Student: Here is the target, a Spo0E like sporulation regulatory protein from Paenibacillus: MLAIHPIHRRLAEVVHMNLDQNGNLLIGNVELQMILKLLRENHDLVYKMDGLKELAFLAHEMCDMDWLMDLCAQIEALEAQMI

And here is the starting design, a 94-residue minibinder: EDLIEELRRLYPSFYRLAERFDRLRNRDARARRLYRHLRAVLRAAARIIRGDDDDGDDAFRFSRKDLRRALRKFKEVSEEIRELLDEREEEEDD

Folding the sequences together gives this model.
């Protein structure tokens, strides 16, 4: 089953609402600002997820199992945002 | 209390330590373990430093508890490697 994050769904909605009859994406300044904000949110999401995974790898390598369990719970919480 | 700025300040010294240690990484089990730890520390630090943004959403910030724990691990690995390097110098002098 394919899960979609709300950030990605909102990006798809902005594109869908701004396609013309020929499939050209016609965006004004307002739509551009919405897209830029969503791109920034995607960057922040990926940054957090990748960082948690790197910290989990570190915790695992150093046998800090309490920290590892907490980091894995944080990763699972972010993954749960995907529907 | 800017833990990420402290990590950014210390990162060059961690990186230089990795360069010094690189030639020893495969000599025994202790050295191989410490190299894996150092690589994990550097990977995590680089990831955290590169993407940091004071204007970011709180939901995407790392907790202070996690950042403190990461910093403690970074310093522990650095100390252990320096001890190993000192021990190797003493063995060479004997």
């Amino acid at each position: 089953m394919l899960a979609i994050h709300p950030i990605h769904r909102r990006l798809a909605e902005v594109v869908h609402m701004n396609l013309d009859q020929n499939g050209n994406l016609l965006i004004g300044n307002v739509e551009l600002q919405m897209i830029l904000k969503l791109l920034r949110e995607n960057h922040d999401l990926v940054y957090k997820m990748d960082g948690l995974k790197e910290l989990a790898f570190l915790a695992h390598e150093m046998c800090d199992m309490d920290w590892l369990m907490d980091l894995c719970a944080q990763i699972e919480a972010l993954e749960a945002q995907m529907i | 209390e800017d833990l990420i700025e402290e990590l950014r300040r210390l990162y060059p010294s961690f990186y230089r330590l990795a360069e010094r240690f690189d030639r020893l990484r495969n000599r025994d089990a202790r050295a191989r373990r410490l190299y894996r730890h150092l690589r994990a520390v550097l990977r995590a630090a680089a990831r955290i430093i590169r993407g940091d943004d004071d204007d970011g959403d709180d939901a995407f910030r790392f907790s202070r508890k996690d950042l403190r724990r990461a910093l403690r691990k970074f310093k522990e690995v650095s100390e252990e490697i320096r001890e190993l390097l000192d021990e190797r110098e003493e063995e060479e002098d004997d």

How does it sit?

Tutor: The binder's helix 2 lies along the target from Y47 to M62. The following loop lays F60 and F62 around the target's K48, and helix 3 meets the target's M62, D64 and W67. All structures and outcomes here are computed, with each change judged by how a structure prediction rates the interface.

Student: The first trial mutates the binder with Y15D, R61Y and E83R. Only R61 has a steady contact, a backbone hydrogen bond to the target's K48. What happens?

Tutor: That is a predicted loss. Y61 rests on the target's D44, Y47 and K48, but helix 2 gives up contacts, including its salt bridge to the target's D50. The two remote mutations could also contribute.

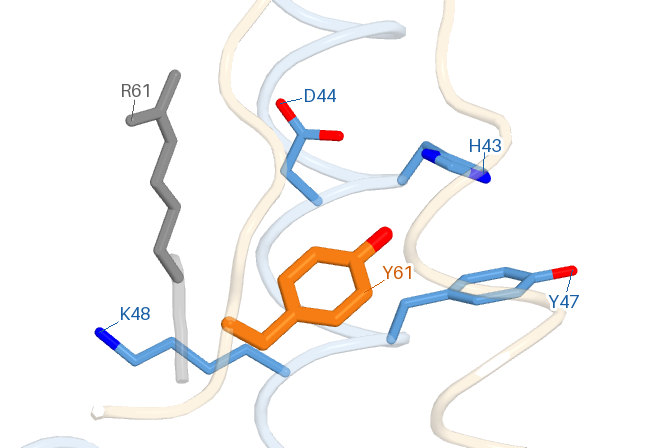
R61Y beside the target's D44, Y47 and K48, with the old side chain gray, the new one orange and target residues blue. These views use one predicted model apiece and draw its polar contacts as dashes; a bond that most other predictions lack is treated as absent in the text.

Student: Back on the start, what about R36H, A59R, F62L and R69V? R36 and R69 pair with the target's E61 and D64, A59 bonds to K48, and F62 covers Y47, K48, G51, L52 and L55.

Tutor: This is a poorer predicted binder. R59 gains a salt bridge to the target's E41, but two others go, and L62 misses Y47 and K48. Leucine probably covers too little of that surface.

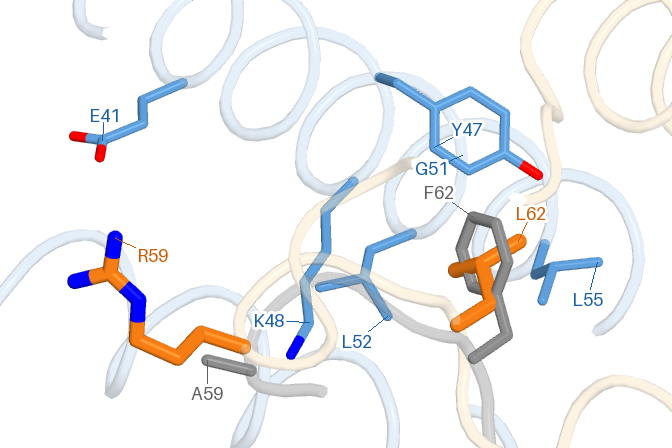
F62L and A59R with the target's E41, Y47, K48 and L55.

Student: Next come A40L, R43E, D66N and K73W. A40 sits against the target's F57, L58 and E61, R43 pairs with E54, D66 bonds to W67 and Q74, and K73 pairs with D64.

Tutor: The predicted loss is large, and no reliable pose emerges. Putting glutamate opposite the target's E54 and adding bulk at two interface positions are plausible causes.

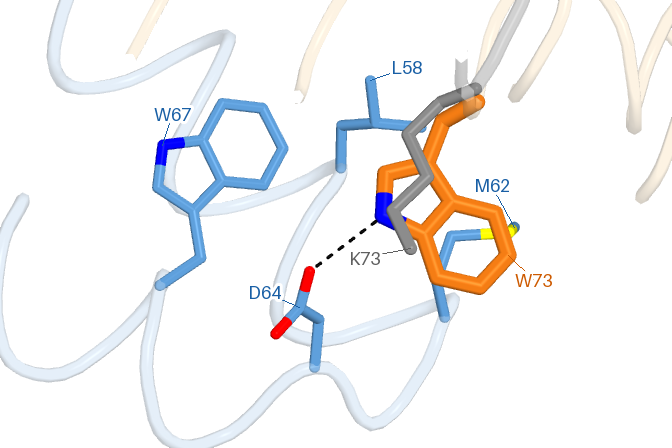
K73W near the target's L58, M62, D64 and W67.

Student: And I48V, R61P, F62I and R69K? I48 touches the target's Y47 and L55, R61 and F62 meet K48, and R69 pairs with D64.

Tutor: They are predicted to be very damaging. K69 keeps the salt bridge, but V48 has no steady contact and I62 reaches only the target's G51 and L52. Smaller side chains seem to leave L55 uncovered.

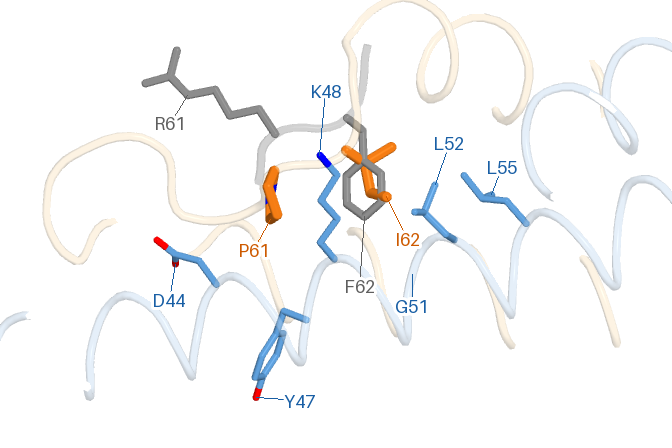
F62I and R61P with the target's K48, G51, L52 and L55.

Student: What of H37Q, V41A and R47H? H37 meets the target's E61 and M62, V41 touches L58, and R47 lies on D50 and E54, pairing with D50.

Tutor: Together they give a predicted gain and become the best design so far. Q37 keeps the old contacts, while A41 only grazes the target's L58. H47 trades the salt bridge for hydrogen bonds to the backbone of the target's Y47 and G51. Glycine leaves room for a compact ring to approach, which may help, though no mutation is isolated.

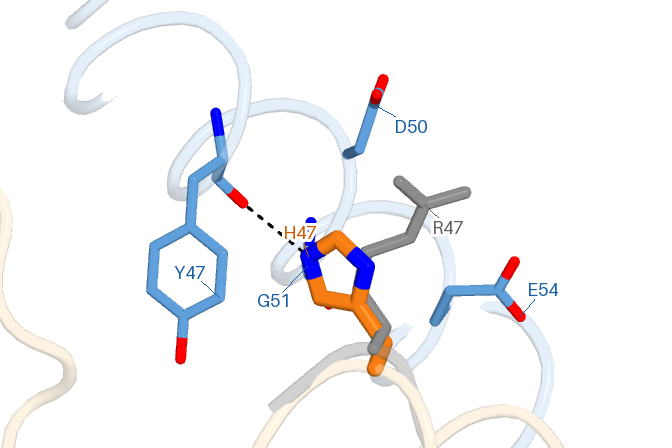
R47H against the target's Y47, D50, G51 and E54.

Student: On that design, take R36T, A44L and F62Y. R36 pairs with the target's E61, A44 touches E54, and F62 covers the patch around G51.

Tutor: That combination is far inferior by the score, with no dependable pose. Alanine fits where helices approach closely, so leucine may push them apart, and tyrosine brings a hydroxyl to a largely nonpolar patch.

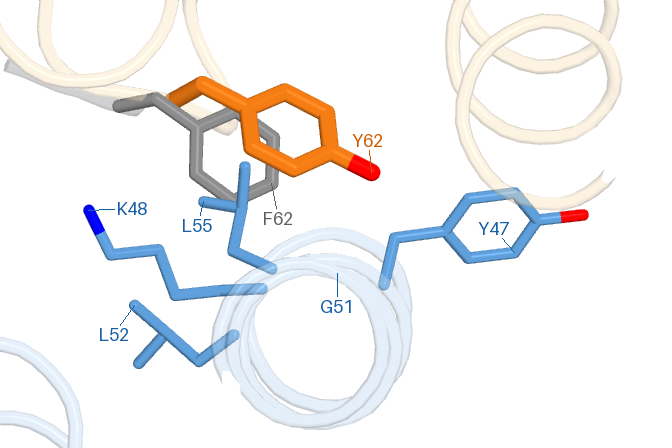
F62Y near the target's Y47, K48, G51, L52 and L55.

Student: Now G51F, G56W, F62E and D66E? The binder's glycines only brush the target, at Y47 and at R40 and D44. F62 covers its patch, and D66 bonds to the target's W67 and Q74.

Tutor: These are predicted to be very harmful, and the pose becomes uncertain. A charge against the target's L52 and L55 would be costly, and replacing glycines may strain the loop.

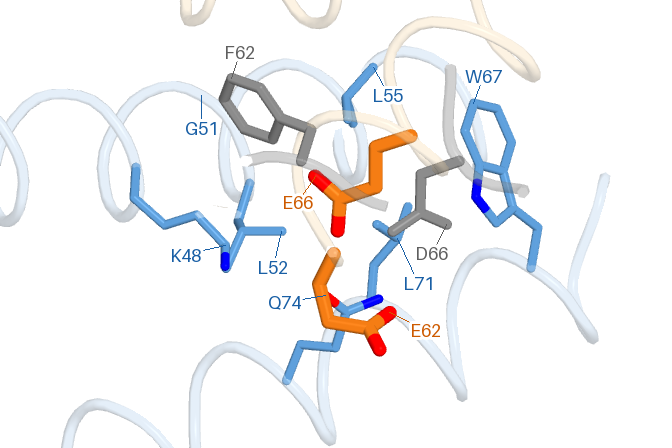
F62E and D66E laid onto the earlier design's pose, near the target's L52, L55, W67 and Q74.

Student: How about D52E, F60Y and E76D? F60 rests on the target's D44, L45 and K48, while the acids just graze Y47 and M62.

Tutor: A large predicted loss follows. The pose shifts, Y60 retains only the target's D44, and helix 2 sheds contacts. Why such mild mutations move the binder isn't clear.

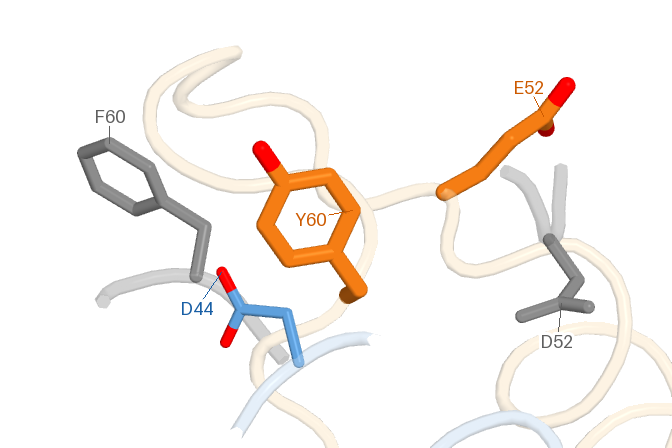
F60Y and D52E with the target's D44, the old binder laid onto the new pose.

Student: Then I48W, R69E and V77F? I48 bonds through the backbone to the target's Y47, R69 meets D64 and W67, and V77 touches M62.

Tutor: This is a much poorer predicted binder, without a trustworthy pose. E69 would likely repel the target's D64, and the two rings may not fit.

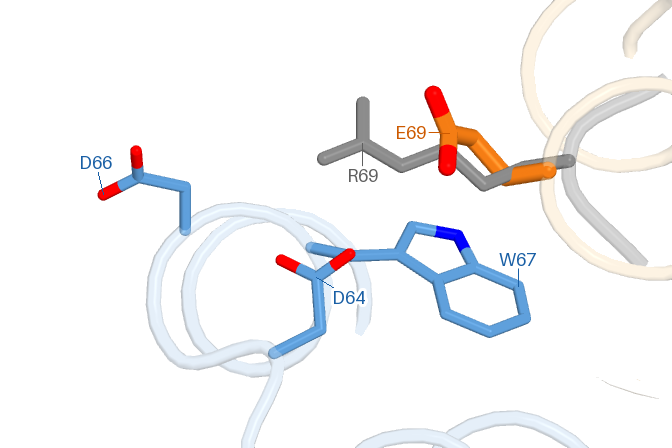
R69E near the target's D64, D66 and W67.

Student: What about R36Y, F60Y and K73H? R36 pairs with the target's E61, F60 lies on D44, L45 and K48, and K73 touches M62 and W67 while pairing with D64.

Tutor: They are predicted to be tolerated, with no real change, so the best design so far stays. Y36 hardly reaches the target's E61, suggesting that salt bridge is dispensable. H73 keeps its neighbors and hydrogen-bonds to the target's D64. Y60 keeps all three partners, so tyrosine alone probably doesn't explain the earlier shift.

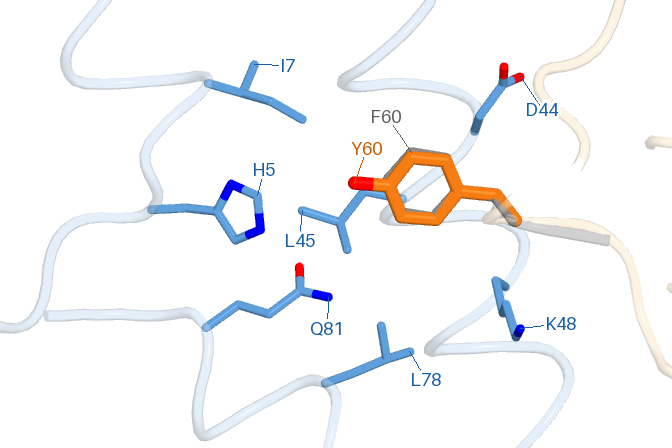
F60Y with the target's D44, L45 and K48.

Student: Consider A44K, F60N, R61Y and D66N. The old residues touch the target's E54, the D44 to K48 stretch, K48, and W67 with Q74, respectively.

Tutor: They are predicted to be severely damaging, leaving no credible pose. Lysine might seem to suit the target's E54, but position 44 may lack room for it. Asparagine also removes a broad nonpolar surface at 60.

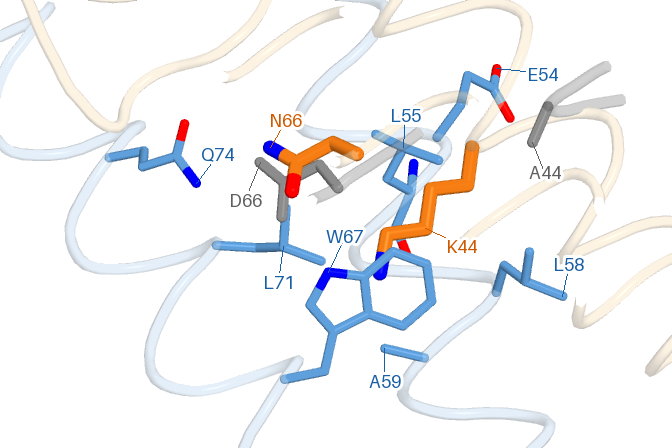
D66N and A44K laid onto the earlier design's pose, near the target's E54, L55, W67 and Q74.

Student: And R23A, D53E, R61Y and K73H? R23 has no steady contact, while D53, R61 and K73 engage the target's R40, K48 and D64.

Tutor: The set is predicted to be harmless, though no advance. E53 loses the salt bridge, Y61 hydrogen-bonds to the target's D44 and touches Y47, and H73 again bonds to D64. The loop's edge appears able to exchange contacts.

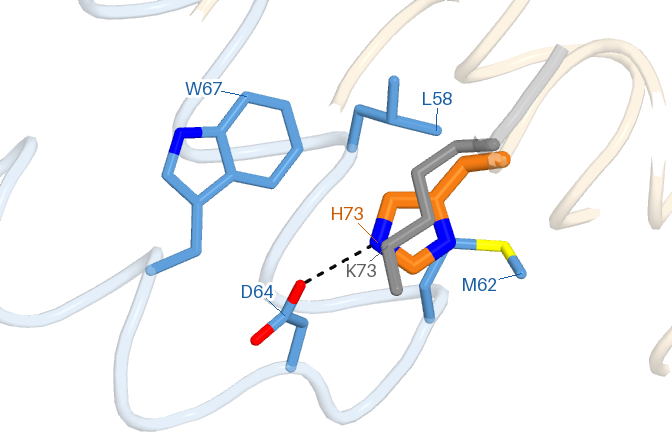
K73H with the target's L58, M62, D64 and W67.

Student: Next are A40Q, R43L, F60V and R69L. A40 nestles by the target's F57 and L58, F60 covers D44, L45 and K48, and the arginines pair with E54 and D64.

Tutor: The result is far inferior by the score. Q40 adds hydrogen bonds to the target's E54, but both salt bridges vanish and V60 touches only D44. The new bonds apparently cannot repay those losses.

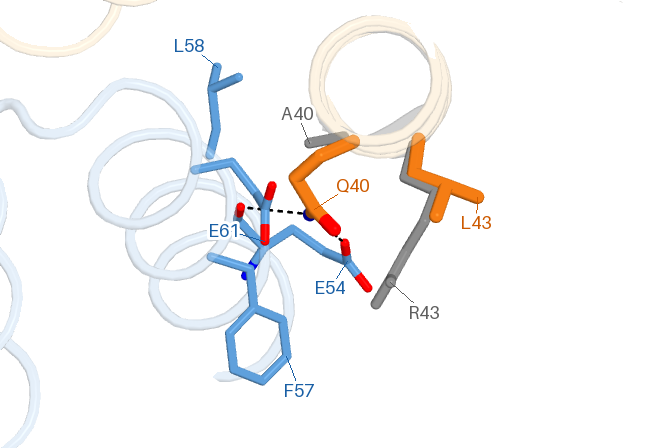
A40Q and R43L with the target's E54, F57, L58 and E61.

Student: What of R43V, A44P, H47F and D55E? R43 and A44 meet the target's E54, H47 bonds to Y47 and G51, and D55 bonds to R40 through the backbone.

Tutor: That brings a large predicted loss. F47 touches only the target's Y47, and helix 2 loses its bonds to E61. Proline probably distorts the helix, and phenylalanine cannot make histidine's hydrogen bonds.

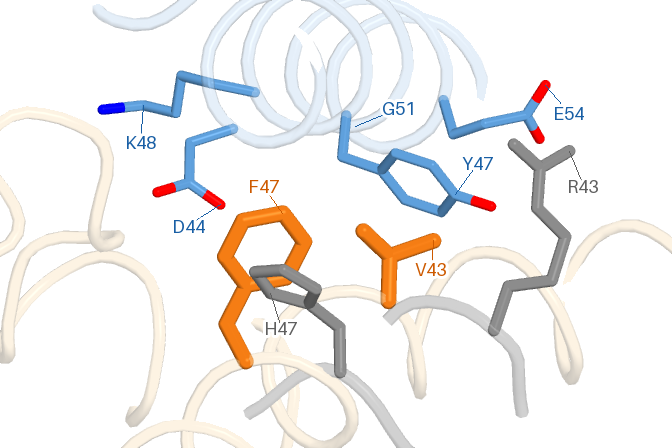
H47F and R43V near the target's Y47, G51 and E54, the old binder laid onto the new pose.

Student: How about G56L, A59E, A70L and K73H? G56 brushes the target's R40 and D44, A59 grazes K48, A70 touches W67, and K73 pairs with D64.

Tutor: They are predicted to be advantageous, making this the best design so far. L56 lies on the target's D44 and Y47, E59 makes a backbone bond to K48, and H73 bonds to D64. L70 reaches the target's L55, which the binder's I48 also touches again. Since K73H appeared in two unchanged outcomes, the added nonpolar contact is a likelier explanation, though unproven.

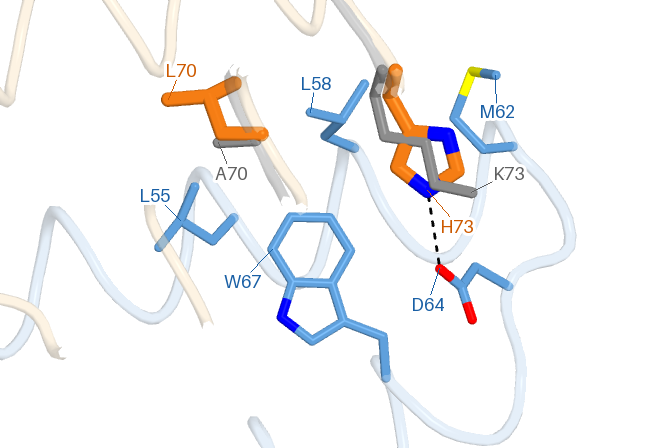
K73H and A70L with the target's L55, M62, D64 and W67.

Student: From there, take R43H, I48L, D53R and L70M. R43 and D53 pair with the target's E54 and R40, while I48 and L70 touch L55.

Tutor: These are predicted to be tolerated but about level, so they aren't kept. H43 hydrogen-bonds to the target's E54, R53 pairs with D44 despite nearing R40, and M70 covers L55 and W67 as L48 leaves L55. The replacements seem to do comparable jobs.

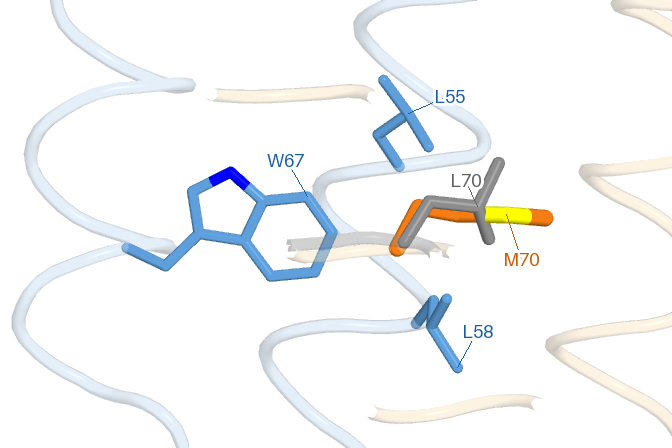
L70M with the target's L55, L58 and W67.

Student: And L24I, H47Y, D55G and F62Y? L24 has no steady contact, D55 grazes the target's R40, and H47 and F62 both meet Y47 and G51.

Tutor: This is a poorer predicted binder. The binder's Y47 bonds to the target's D50 instead of the backbone, and Y62 bonds to the backbone of the target's Y47 and K48. The salt bridge to R40 goes. The larger rings may disturb the fit despite their new bonds.

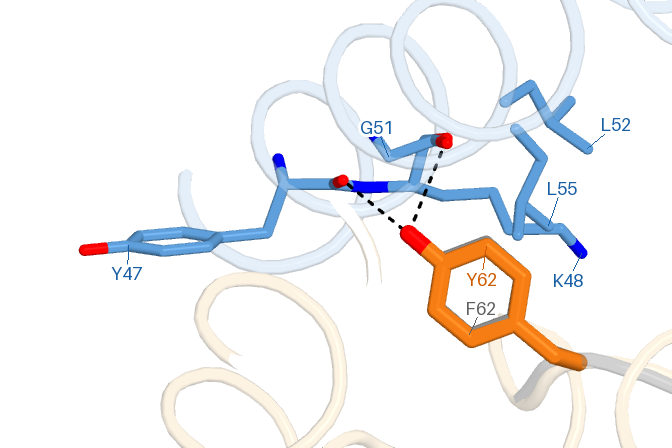
F62Y with the target's Y47, K48, G51, L52 and L55.

Student: What about D52N, R61H, D66E and L70F? The old residues meet the target's Y47, K48, W67 with Q74, and L55, respectively.

Tutor: They are predicted to be harmful. F70 spreads over the target's L55, L58 and W67, while the binder's I48 loses L55. The other three keep their contacts, so crowding by the ring is a tentative explanation.

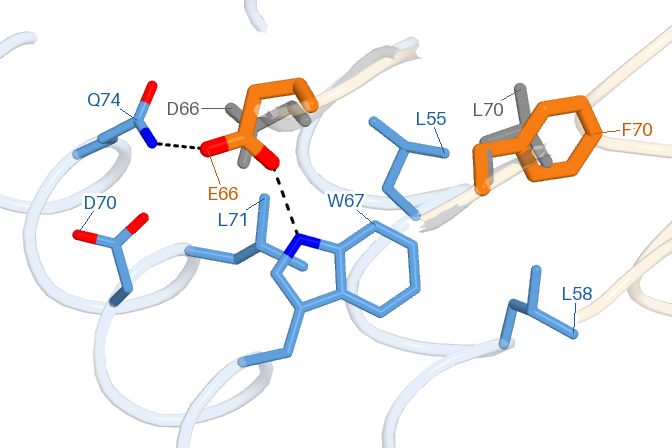
D66E and L70F with the target's L55, L58, W67 and Q74.

Student: Then Q37N, I48L, F60V and R69Y? Q37 meets the target's E61 and M62, I48 touches L55, F60 covers D44, L45 and K48, and R69 pairs with D64.

Tutor: The predicted loss is large, with no reliable pose. I48L was tolerated before, so suspicion falls on the shorter side chains at 37 and 60 and the removed charge at 69.

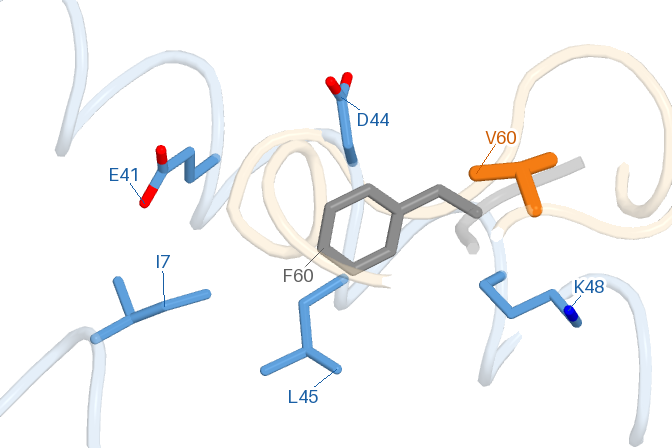
F60V laid onto the earlier design's pose, near the target's D44, L45 and K48.

Student: Which design comes out best overall?

Tutor: The one carrying H37Q, V41A, R47H, G56L, A59E, A70L and K73H. It is a better predicted binder than the start, with a confidently modelled interface: EDLIEELRRLYPSFYRLAERFDRLRNRDARARRLYRQLRAALRAAAHIIRGDDDDLDDEFRFSRKDLRRLLRHFKEVSEEIRELLDEREEEEDD

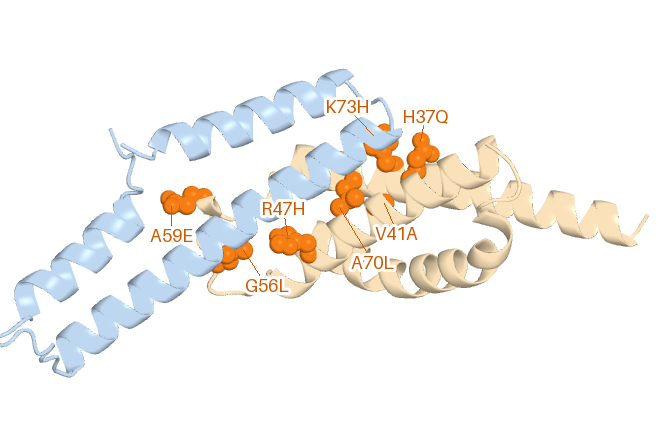
The final complex, with the target pale blue, the binder pale orange and side chains that differ from the start as orange spheres.

Student: So what does this target want from a binder?

Tutor: The predictions favor nonpolar cover for the target's Y47, L52 and L55: phenylalanine at binder position 62, isoleucine or leucine at 48, and leucine or methionine at 70. An aromatic ring at 60 suits the target's L45 and K48, with leucine at 56 nearby. Along helix 2, they favor alanine at 40 and 44, and histidine at 47 to reach the target's backbone.

For polar contacts, they favor arginine or histidine at 43 facing the target's E54, arginine at 69 and histidine or lysine at 73 facing D64, and aspartate at 66 by W67 and Q74. Positions 36, 53 and 61 look more forgiving.

They disfavor bulk or proline where the helices meet, acids facing the target's acids, and small or charged replacements for the loop's phenylalanines. Because the mutations came in groups, each preference remains an inference.